The target was a Nif11 domain-containing protein from Oscillospiraceae, of which the sequence used may represent a single domain. Its binding site lay toward the C-terminus, where a helical surface of acidic and hydrophobic residues ran into the loop that ends the chain.

Target sequence: MKALEQAFLEQLRKNLTTAQLVCGCNPEGFLQRLEQKGVVRSLSQAALRGQLSNSFGDLAKCGRLDLSAEALICQPEYGELFEDDVVNACLDALCEAGYFQIG

Starting binder sequence: SEEEVDEEEGRELIEEFMEIFKDLRELLKELRRRGGSPEAIREFRETMRELRAAFVELYEEIGSHPGYIDAEALRELIASMREVARRFRR

Computed backbone of the complex, before any changes:
């Protein structure tokens, strides 16, 4: 449990660092809050309230939603960290933003 | 052609997946509300998790490129989801 949550946070940090380089967003304040309040708790509460993660809009414009917290939450390897309602909310957000496409 | 899907058909397939998945989410809520057994609820949740994972993995495995999903594989997944919905509506 703690090891998987730490792995998730480290992967999210890598993804958002890449997002800063490619799309110019600044994730530092967001990441600090996650570490202070608990990454799973904070992301879960935001998702259940319908709030998009930091930089979601910028990542959508940049075509890099693969780097979003929502995309990472949907990865099956992290499925035990988040309740189904949380993962489903992230899936909904990605679909609405056009992340899943054929071709 | 099975090898190539036009852009409109692709969007319709993804929309169909999402609509059926939302229907399954509502069926689960109804199962809980009407007092479904803990075993039935757990089985349904696990099935939904497997279907969601299959969709996400299908998206990522087929092209190694963002935005590509094999339409035939998605049609098969949708057919499986419809069977699940039929089974649990009973």

The binder was a helical miniprotein of 90 residues. Its first two helices set hydrophobic side chains against target Leu91, Cys95 and Phe100 and arginines against target Asp84 and Asp92, while the loop after its second helix met the target's tail. Each mutant was compared with the reference, the best design up to that point. All structures and effects came from computational prediction of the interface, not from measurement.

The change R49Y, in the binder's second helix, ranked far lower than the starting design. Arg49 had rested against target Asp84 and formed a salt bridge with it, and the mutant could not be placed reliably on the target. Losing the positive charge beside this carboxylate was a likely cause.

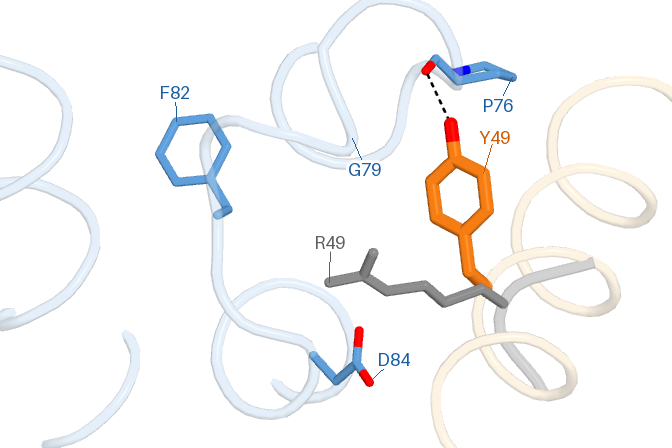
R49Y is shown near target Pro76 and Asp84, with the old side chain in gray, the new one in orange and target residues in blue. Each close-up shows one of several predicted models, with close polar atoms joined by dashes; the text counts only contacts that most of the models share.

In the first helix, I14Y was predicted to impair binding severely. Ile14 had contacted target Phe100 and Gln101, whereas tyrosine gave no dependable model of the complex. Its large, rigid ring may not have fitted against the target's tail.

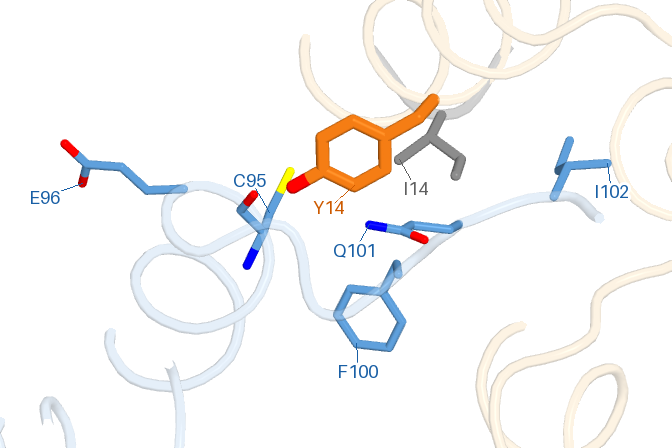
I14Y is laid onto the earlier design's pose, beside target Cys95, Phe100 and Gln101.

At the same position, I14L was predicted to improve binding, and this mutant became the reference. Leucine met target Cys95 and Ile102 in place of Phe100 and Gln101. Binder Phe17 replaced Met18 against target Leu91, and binder Ile69 gained contact with target Phe100 and a backbone hydrogen bond to Gly103. Moving the side-chain branch outward apparently seated the tail better, outweighing the loss of the bonds from binder Arg45 to target Asp84 and from binder Tyr59 to target Tyr99.

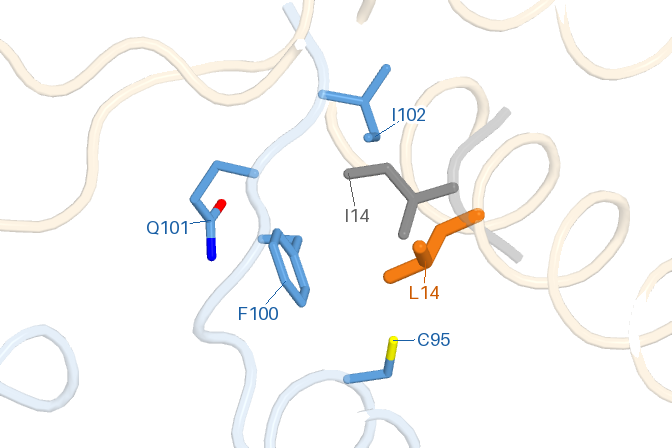
I14L is shown among target Cys95, Phe100, Gln101 and Ile102.

A71Y, in the third helix, ranked lower than the new reference. Ala71 had formed a backbone hydrogen bond with target Gly103, but tyrosine held no persistent contact. The binder shifted, gaining salt bridges to target Asp85 and Glu96 while giving up some packing against Leu91, Phope100 and Gly103, perhaps because the ring crowded the end of the target chain.

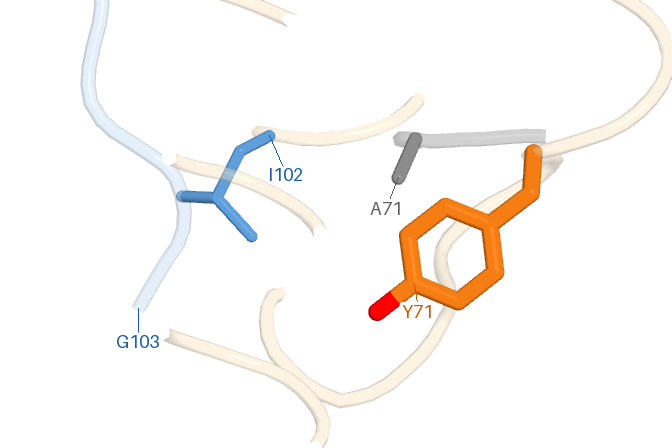
A71Y is shown beside target Ile102 and Gly103.

The change L14M was predicted to be neutral, and leucine was retained. Methionine touched the same target residues, Cys95 and Ile102, suggesting that a flexible hydrophobic chain of similar size could fill the same space.

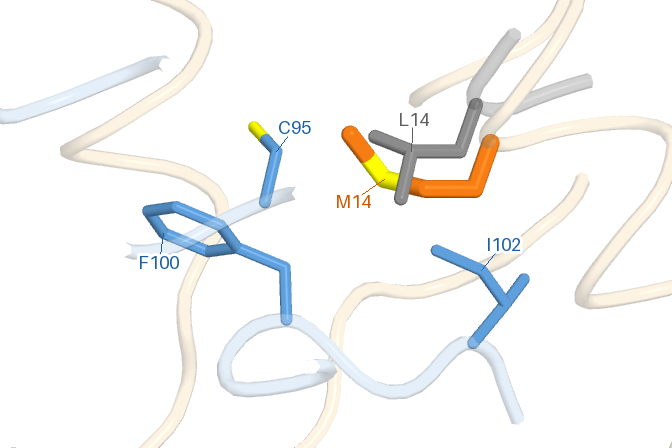
L14M is shown with target Cys95, Phe100 and Ile102.

E57P was expected to hurt binding greatly. Glu57, in the second helix, had lain against target Pro76, and no reliable arrangement emerged for the mutant. Proline lacks the amide hydrogen needed for helical bonding and probably distorted a helix that carried much of the interface.

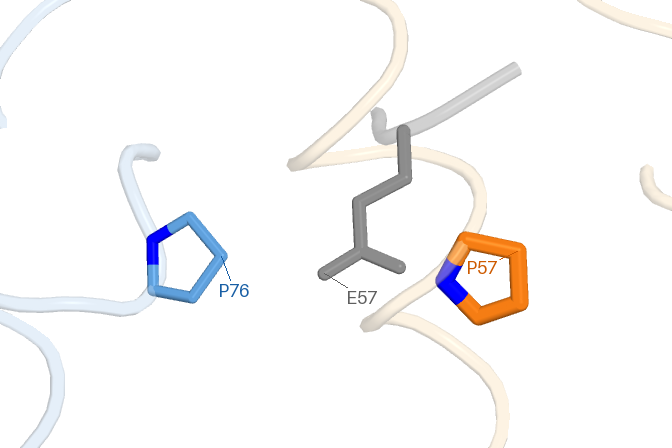
E57P is shown next to target Pro76.

The L14S mutant ranked far below the reference. Serine hydrogen-bonded to the backbone of target Phe100 but gave up leucine's contacts with Cys95 and Ile102, and binder Phe17 and Phe55 both left target Leu91. A small polar group seemed a poor substitute for hydrophobic bulk here.

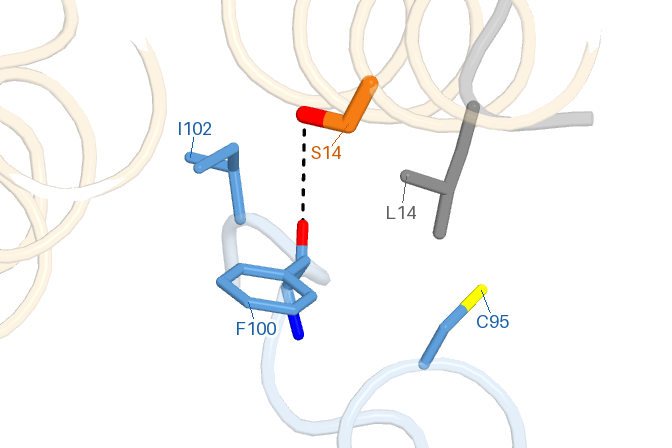
L14S is shown with target Cys95, Phe100 and Ile102.

A71V was predicted to be strongly deleterious. Where alanine had bonded through its backbone to target Gly103, valine left the binder's placement uncertain. Together with A71Y, this suggested that the position had little spare room, although valine's weaker preference for helices may also have contributed.

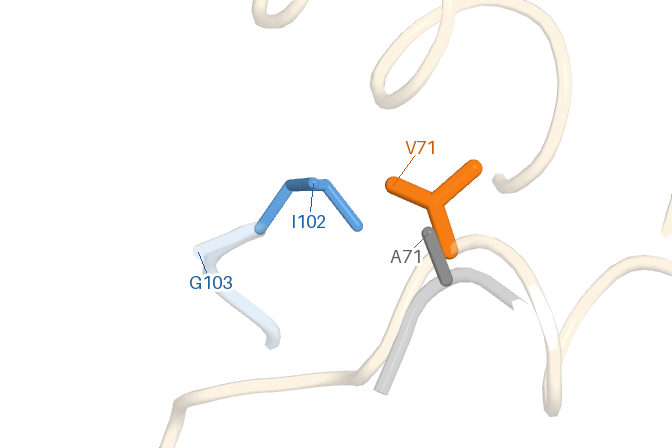
A71V is shown beside target Ile102 and Gly103.

In the second helix, R52F was predicted to diminish binding sharply. Arg52 had made a salt bridge to target Asp84, donated a hydrogen bond to Asn88 and lain along Val87 and Leu91. Phenylalanine could offer only the nonpolar part of this chemistry, which may explain why no trustworthy complex was obtained.

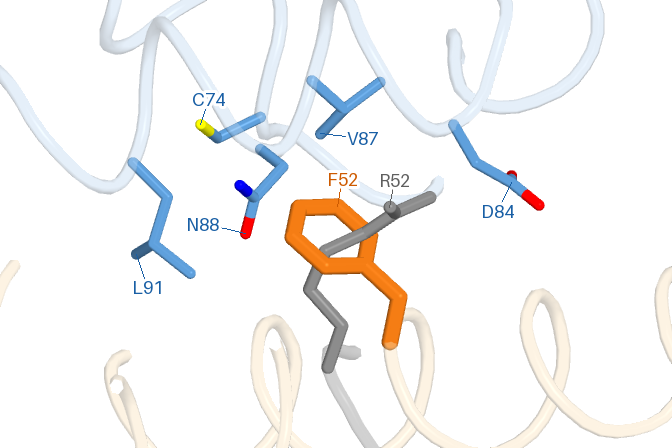
R52F is shown among target Asp84, Val87, Asn88 and Leu91.

Further along that helix, Y59F ranked lower than the reference. Tyr59 had contacted target Tyr99 and Phe100, but phenylalanine kept only Phe100, and binder Ile69 and Ala71 lost their backbone bonds to target Gly103. The hydroxyl may have helped position the tail, although it made no steady hydrogen bond to the target in the reference.

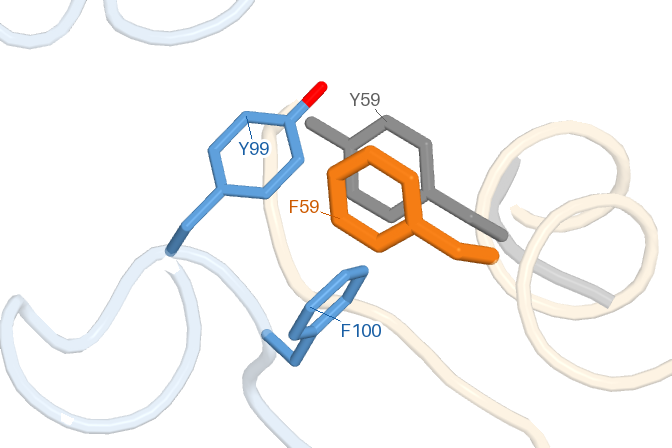
Y59F is shown against target Tyr99 and Phe100.

The loop change I69Q was expected to hurt binding badly. Ile69 had nestled against target Phe100 and Ile102 while its backbone paired with Gln101 and Gly103. Glutamine kept none of these contacts and the binder moved, suggesting that the hydrophobic side chain had held the two backbones in register.

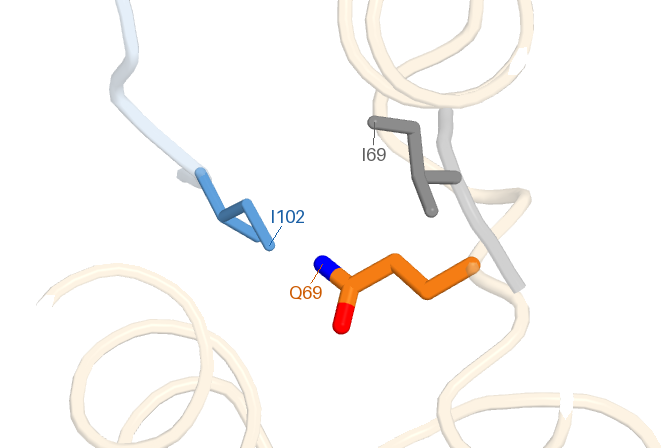
I69Q is shown near target Ile102, with the old binder laid onto the new pose.

Y59R was predicted to boost binding and was carried forward, making I14L+Y59R the reference. Arginine preserved the contacts with target Tyr99 and Phe100 and added hydrogen bonds to both the backbone and the side chain of Tyr99. Its long aliphatic stem apparently stood in for the ring, while its tip supplied polar interactions that phenylalanine could not.

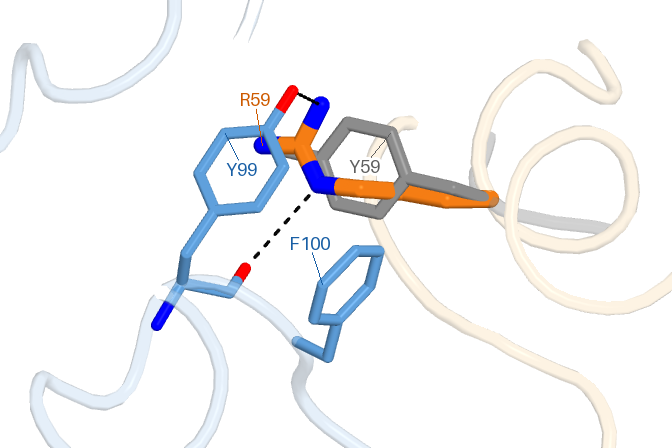
Y59R is shown against target Tyr99 and Phe100.

K29R, in the first helix, ranked about level with this reference and was not kept. Neither side chain made lasting contact with the target, and the positive charge was conserved.

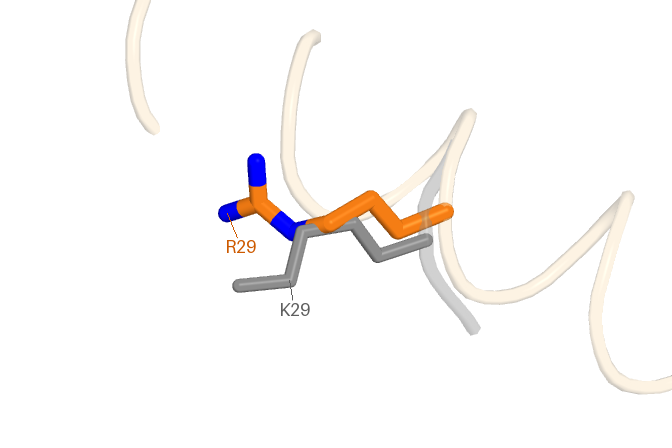
K29R is shown with no target residue close enough to be drawn.

Also in the first helix, F17W was predicted to impair binding markedly. Phe17 had pressed against target Leu91, whereas tryptophan only grazed it. Binder Phe21 lost Leu91 as well, and Arg59 lost its bond to the backbone of target Tyr99. The larger ring probably disturbed the neighbouring packing, and new contacts between the binder's loop and the target's tail did not compensate.

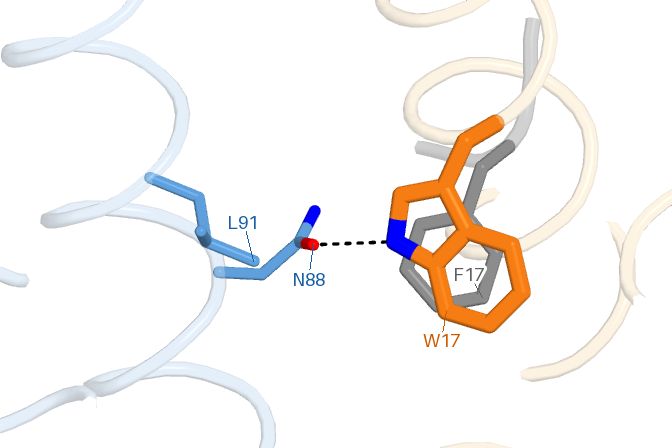
F17W is shown near target Asn88 and Leu91, with the old binder laid onto the new pose.

In the loop, Y68L was predicted to be neutral and was not adopted. Leucine touched target Gln101 as tyrosine had, so the aromatic ring appeared dispensable. The salt bridge from binder Arg45 to target Asp84 returned, as it had with L14M and K29R, again without evident benefit.

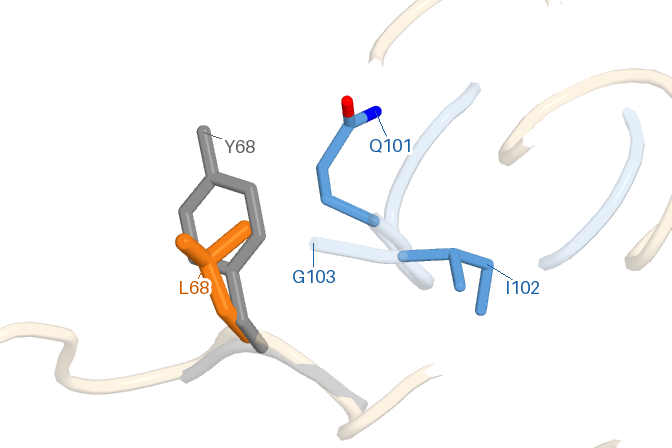
Y68L is shown alongside target Gln101, Ile102 and Gly103.

The charge reversal R52D ranked far lower than the reference. It replaced the salt bridge to target Asp84 with a negative charge close to that same carboxylate. The binder shifted, plausibly through repulsion, and its Phe17 and Phe21 came away from target Leu91.

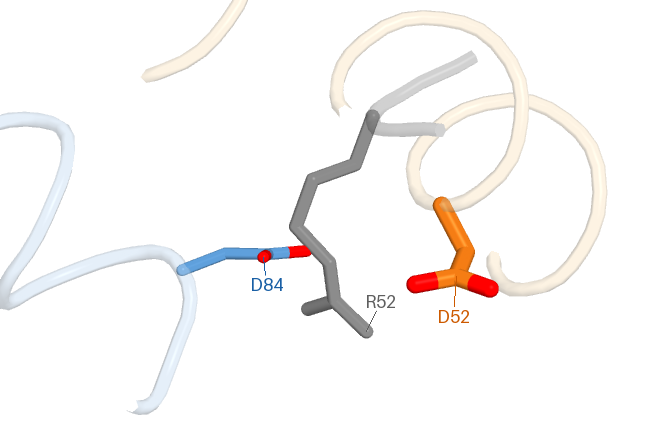
R52D is shown near target Asp84, with the old binder laid onto the new pose.

R52Y was predicted to be highly deleterious, leaving the complex poorly defined. Tyrosine can both pack and hydrogen-bond, but it could not reproduce arginine's salt bridge to target Asp84. All the replacements tried here thus pointed to a need for positive charge, probably combined with arginine's reach.

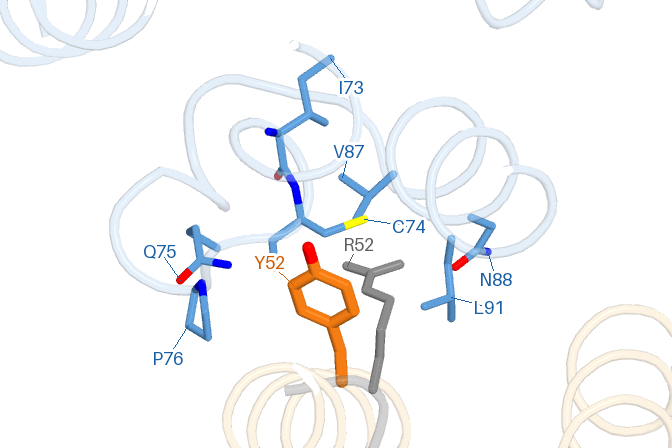
R52Y is laid onto the earlier design's pose, near target Cys74, Val87, Asn88 and Leu91.

The best design overall was I14L+Y59R, which ranked far higher than the starting design and had a confidently predicted interface.

Final binder sequence: SEEEVDEEEGRELLEEFMEIFKDLRELLKELRRRGGSPEAIREFRETMRELRAAFVELREEIGSHPGYIDAEALRELIASMREVARRFRR

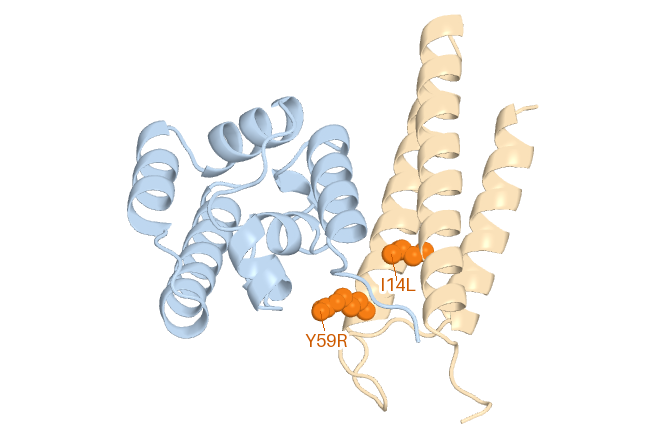
The final complex is shown with the target in pale blue, the binder in pale orange and the side chains changed by I14L+Y59R as orange spheres.

Taken together, the predictions favored a binder with a hydrophobic centre flanked by arginines. Binder Phe17, Met18, Phe21 and Phe55 covered the patch formed by target Leu91, Cys95 and Phe100. Binder Arg49 and Arg52 paired with target Asp84, and binder Arg25, which was never varied, with target Asp92. At the target's tail, the preferred binder residues were an arginine at position 59 that both packed and hydrogen-bonded, a hydrophobic isoleucine at 69 and a small alanine at 71, the latter two bonding backbone to backbone with the target. Position 14 was best served by leucine or methionine, although Leu14 was not among the steady contacts in the final model, and positions 29 and 68 tolerated the changes tried. The predictions argued against removing the positive charges facing target Asp84, enlarging binder residues 17 or 71, placing tyrosine or serine at 14, phenylalanine at 59 or glutamine at 69, and introducing proline into the second helix.